Side-chain swaps in a nanobody against a RelE/ParE family toxin

The target was a type II toxin-antitoxin system RelE/ParE family toxin from Actinomycetota.

Target sequence: MTERRDVRVSAQFFEDLDRQLDTERGHNGEPSAIDFQSIELIEIVEWFATDFDSLPPVFDGRSDYRVLIKNGILVRAMRVVGVLASDGAIELVGLDLDLRMGWD

Starting nanobody, numbered sequentially along the chain: EVQLVESGGGLVQAGGSLRLSCAASGFNVAFSDMGWYRQAPGKQRVVVASINVLGRINYPDSVKGRFTISRDNAKNTVYLQMNSLKPEDTAVYYCAKSMRIHGEVHEHWGQGTQVTVSS

Every structure and binding change described here was predicted by computation, and none was measured.

The first candidate was G26Y+F27V+F31Y, all in CDR1. Binder G26 and F27 had only grazed target D60, while F31 lay against target P56, V67 and I69 and made a backbone hydrogen bond to R79. With these swaps applied, binding was predicted to stay about the same, so the start remained the incumbent, the best design so far. Y26 and V27 still only grazed D60, and Y31 kept P56 and I69 but lost the other two contacts. Keeping an aromatic ring on that nonpolar patch was probably enough.

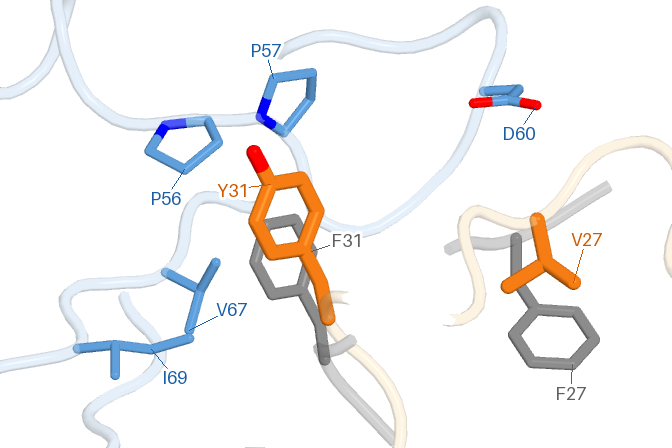
F31Y and F27V near target P56, D60, V67 and I69, with old side chains in gray, new ones in orange and target residues in blue. In every panel, a dashed line is a polar contact in that particular model; the text goes by what most predictions agree on, which may be fewer bonds.

Next came R100K+H102R+G103Y in CDR3. Binder R100 had rested against target R19 despite their like charges, and G103 had brushed target Q12 and V93. Binder H102 had packed against target Y65 and V93, hydrogen bonding to Y65 and pairing backbone to backbone with V93. The predicted effect on affinity was severely detrimental. The candidate could not be placed reliably on the target, so there were no new contacts to read and no single swap to blame.

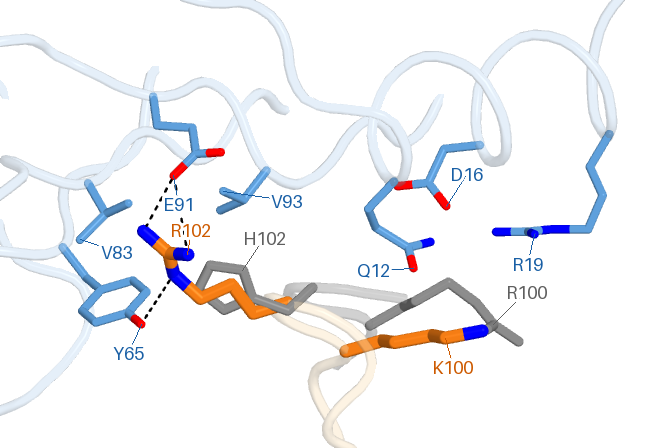
H102R and R100K with target D16, R19, Y65 and V93.

H102L alone replaced the histidine that met target Y65 and V93. For this binder, the swap was predicted to hinder binding greatly, and no trustworthy complex emerged. Leucine can pack, but it has neither a flat ring nor a side-chain hydrogen bonding group, and this site likely needed one or both.

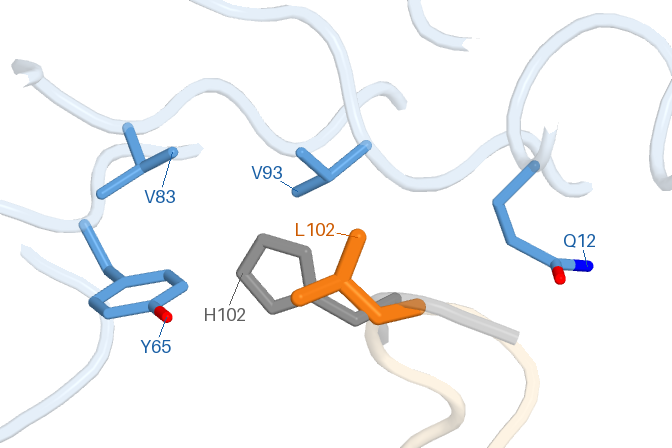
H102L beside target Q12, Y65, V83 and V93.

F31I+V53D+H102I changed all three CDRs. Binder F31 had covered target P56, V67 and I69, V53 in CDR2 had leaned on target R79, and H102 had held target Y65 and V93. Bearing these swaps, the binder was expected to bind far less strongly, and its placement was uncertain. Losing the histidine may have sufficed, given H102L, so this said little about the other two swaps.

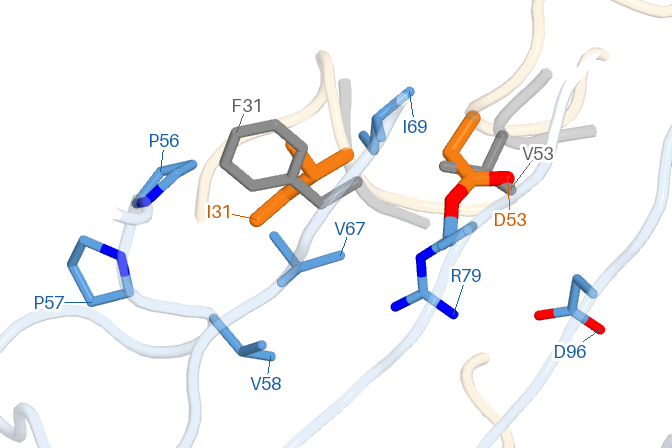
F31I and V53D near target P56, V67, I69, R79 and D96.

I101L altered a CDR3 residue that had sat against target F59 and Y65. Predicted affinity improved, and this candidate became the incumbent. L101 kept both aromatic partners and also reached target V81. Leucine is the same size as isoleucine but branches farther from the backbone, a shape that probably fitted this hydrophobic surface better.

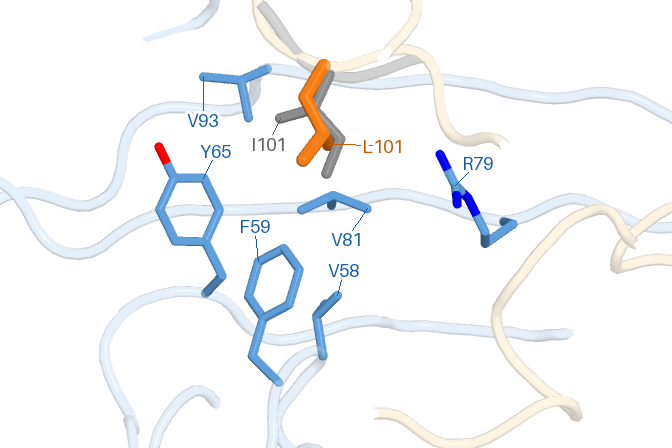
I101L among target F59, Y65, V81 and V93.

A30S, made with L101 now in place, changed a CDR1 alanine that had only skimmed target I69. The variant's modelled grip was about as tight as before, and the swap was not kept. Serine skimmed I69 too, suggesting that this position was too peripheral for an added hydroxyl to matter.

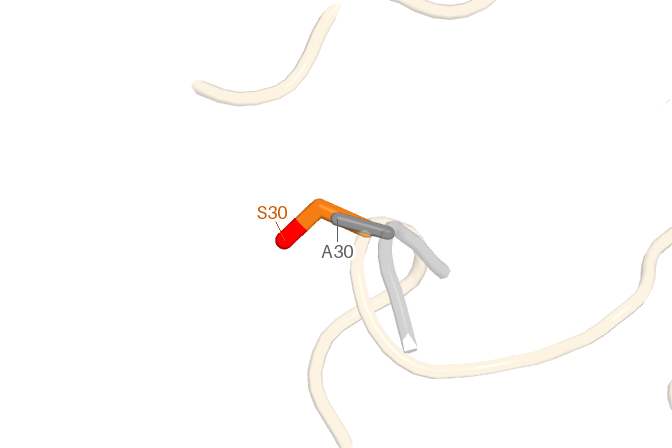
A30S, with no target residue close enough to be drawn.

F31E put a carboxylate in place of the ring lying on target P56, V67 and I69. With it applied, binding was predicted to weaken sharply, and no dependable bound arrangement was found. Those three nonpolar side chains offer nothing to compensate a charge stripped of its water, which likely explains the loss.

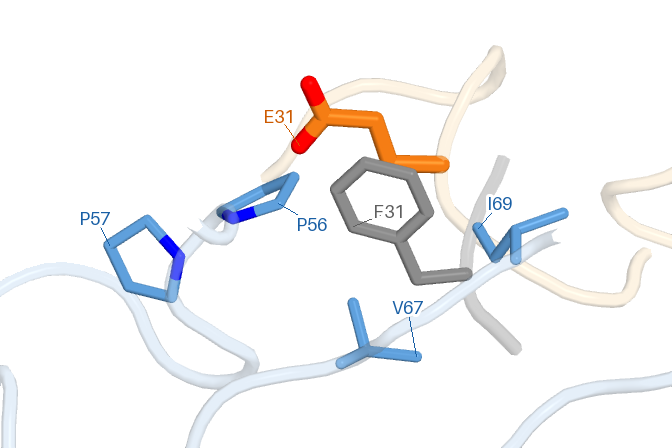
F31E beside target P56, P57, V67 and I69.

V53I+L54K+L101I combined two CDR2 swaps with a return to isoleucine at 101. Binder V53 had touched target R79, L54 had spread across target A77, M78, R79, L97 and D98, and L101 had met target F59, Y65 and V81. The computed effect on affinity was detrimental. The binder shifted on the target, with I53 adding I69 and I101 keeping all three partners. K54 hydrogen bonded to target N71 but retained only A77 of the leucine's contacts. That lost packing was a plausible cost, although the other swaps could have contributed.

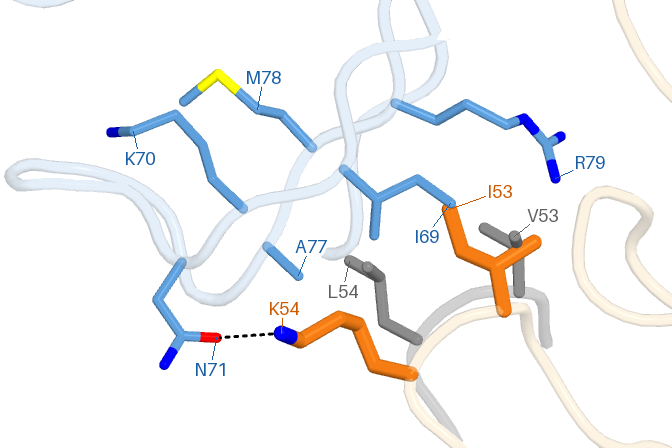
L54K and V53I near target I69, N71, A77 and R79, with the old binder laid onto the new pose.

G26Y+R56N+K97W made one swap in each CDR. In the incumbent, binder G26 had made backbone hydrogen bonds with target D60, R56 had formed a salt bridge with target D98, and K97 had hardly reached target F59. Together the swaps were predicted to help binding, and all three were carried forward in the new incumbent. Y26 kept the backbone pairing with D60, N56 packed against and hydrogen bonded to target R100, and W97 settled against F59. Elsewhere, binder L54 lost its packing with target R79, and L101 with F59. Laying a broad aromatic ring on F59 was a plausible source of the gain, but K97W was never tested alone.

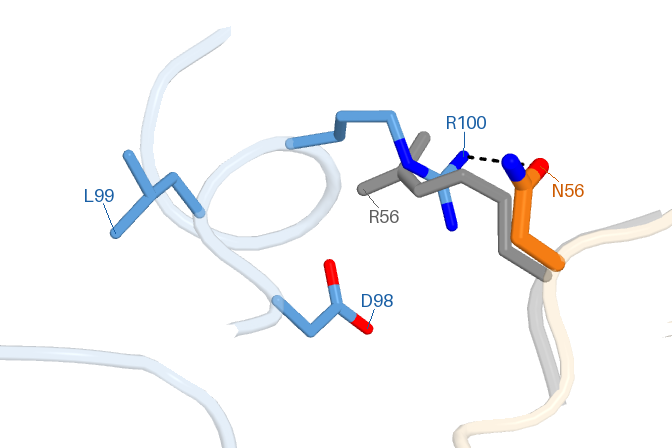
R56N with target D98, L99 and R100.

N56R then restored arginine in place of the asparagine bonded to target R100. Bearing this swap, the binder was predicted to bind with much the same strength, so N56 stayed. R56 made only glancing contact with target D98 and R100, without recovering its salt bridge. This suggested that the preceding gain owed little to position 56.

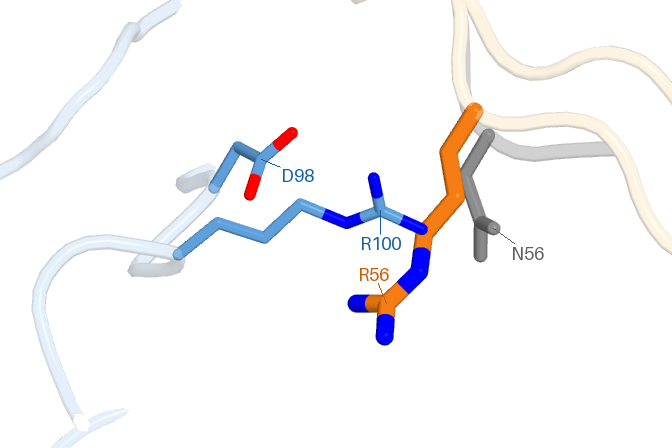
N56R next to target D98 and R100.

F31Y, this time alone, added a hydroxyl to the ring covering target P56, V67 and I69. Predicted affinity was essentially unaltered, and the incumbent kept F31. Y31 held all three contacts and made a backbone hydrogen bond to target R79. The patch apparently accepted either aromatic ring, and the extra bond brought no evident benefit.

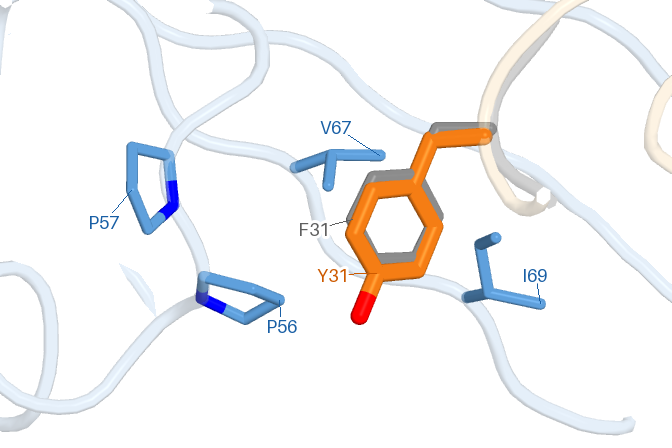
F31Y beside target P56, P57, V67 and I69.

L101E replaced the leucine whose packing partner was now target V81. The variant's expected grip was far looser than before, and its position on the target could not be settled. As at position 31, the likely problem was a charge introduced into largely nonpolar surroundings.

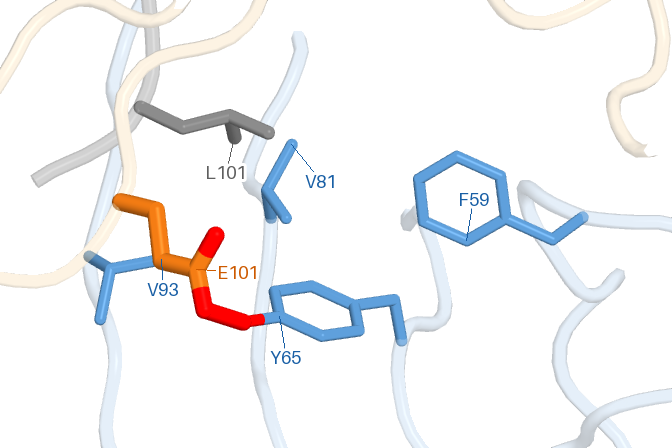
L101E among target F59, Y65, V81 and V93.

V53I added one carbon to the valine resting against target R79 and D96. With that swap applied, binding was predicted to weaken greatly. I53 kept R79 and gained target I69 but lost D96, while binder N56 stopped packing against target R100. The extra bulk may have nudged CDR2 out of a snug fit, though these modest contact changes did not fully explain so large a drop.

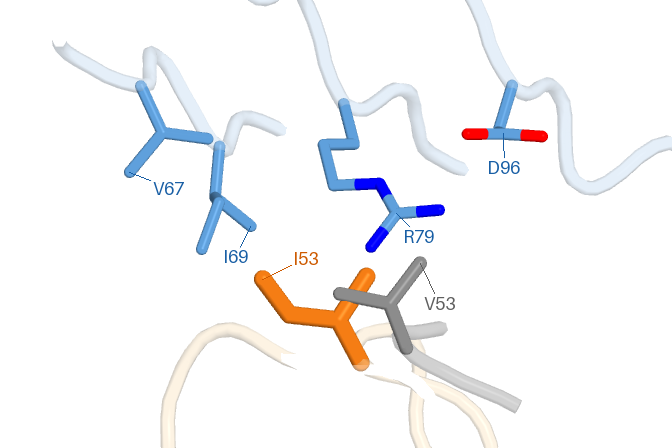
V53I near target V67, I69, R79 and D96.

R100I removed the binder arginine that lay against target R19, positive charge beside positive charge. The predicted effect on affinity was strongly detrimental. I100 lost R19 and made only faint contact with target D16, R79, V93 and G94. Arginines can stack their flat charged ends, so the long side chain's packing may have outweighed any repulsion. A like-charge pair in a model is not automatically a defect.

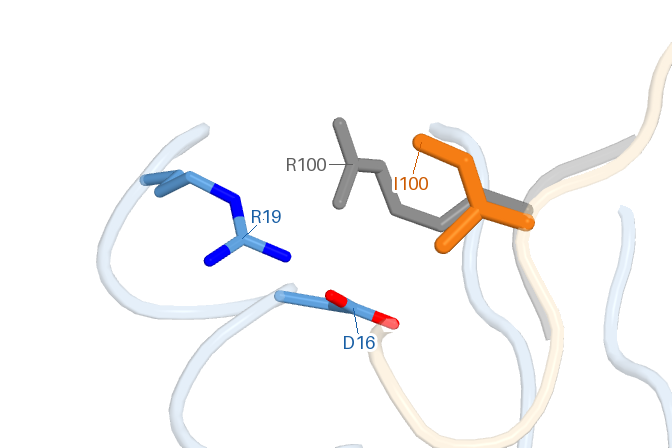
Binder R100I with target D16 and R19.

In V53L+L54I+L101D, the old V53 had touched target R79 and D96, L54 had covered target A77, M78, D96, L97 and D98, and L101 had met target V81. For this binder, the combination was predicted to hinder binding severely, and it gave no reliable complex. An acid at 101 was the obvious suspect after L101E, but the two reshaped CDR2 side chains could not be cleared.

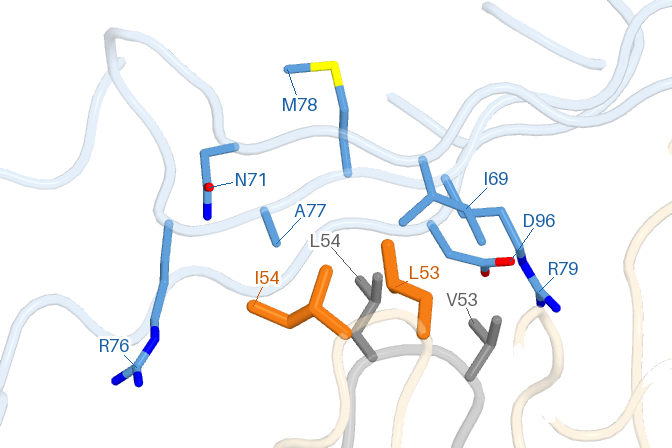
L54I and V53L near target I69, A77, M78, R79 and D96.

F27P+R100L+L101N replaced a phenylalanine that had brushed target V58, F59 and D60, the arginine against target R19, and the leucine on target V81. Bearing these swaps, the binder was computed to bind much less strongly, with no convincing placement. Losing the arginine echoed R100I, and a polar residue at 101 echoed L101E. Either might have been responsible, and proline could also have distorted CDR1.

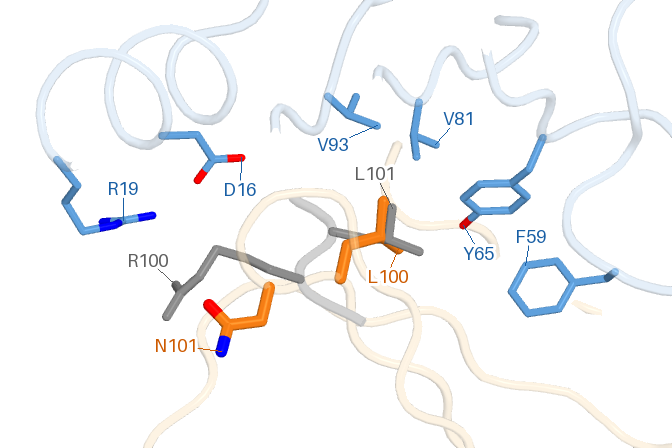
Binder R100L and L101N with target R19, F59, Y65 and V81.

V53D+L54Y+N56I reworked CDR2, where V53 had met target R79 and D96, L54 had lain across target A77, M78 and D96 through D98, and N56 had bonded to target R100. Predicted affinity was badly compromised, and the incumbent stood. Yet D53 formed a salt bridge with R79, and Y54 added packing with target I69 and R79 plus hydrogen bonds to the backbones of R79 and D96. I56 still touched target R100 without the hydrogen bond, and binder Y26 gained target F59. D53 also sat close to the like-charged D96, and that repulsion or crowding by the tyrosine may have outweighed the gains. The contacts alone did not account for the size of the loss.

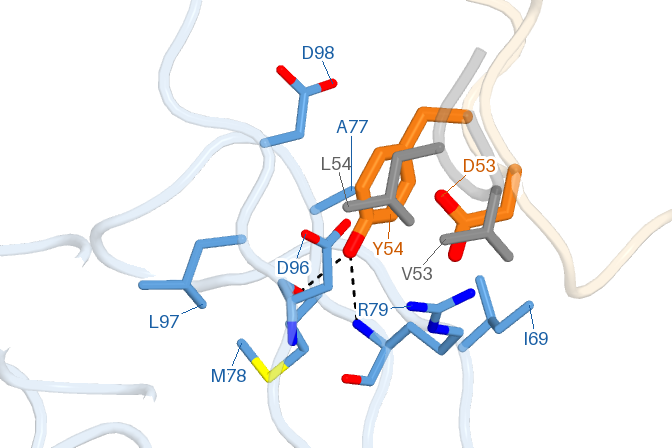
L54Y and V53D among target I69, A77, M78, R79, D96 and D98.

The best design overall was the start plus G26Y+R56N+K97W+I101L. It was predicted to bind far better than the starting nanobody, with moderate confidence in the modelled interface.

Final sequence: EVQLVESGGGLVQAGGSLRLSCAASYFNVAFSDMGWYRQAPGKQRVVVASINVLGNINYPDSVKGRFTISRDNAKNTVYLQMNSLKPEDTAVYYCAWSMRLHGEVHEHWGQGTQVTVSS

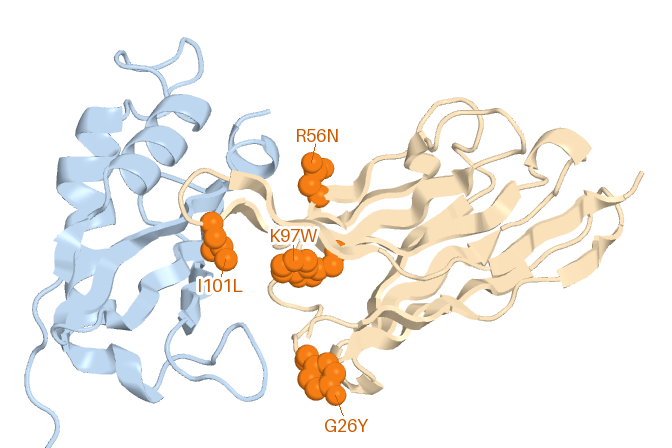
The whole final complex, with the target in pale blue, the binder in pale orange and the side chains that differ from the start as orange spheres.

Against this target, the predictions favored closely fitted nonpolar side chains supported by a few specific polar ones. In CDR3, that meant histidine at 102 against target Y65 and V93, leucine at 101 against V81, and arginine at binder position 100 against R19. Binder W97 on target F59 belonged to a favorable combination, while M99, lying on target V58 and R79, was never varied. In CDR1, they favored phenylalanine or tyrosine at 31 over target P56, V67 and I69. In CDR2, they favored a small valine at 53 against target R79 and D96, and leucine at 54 across A77, M78 and D96 through D98, although 54 was only changed alongside other positions. Binder positions 30 and 56 each tolerated the single swap tried there.

The predictions argued against acids at binder positions 31 and 101, extra bulk at 53, and aliphatic replacements for binder R100 or H102. They also gave no reason to trust added salt bridges or hydrogen bonds for their own sake, since a candidate could gain both and still be expected to bind far worse.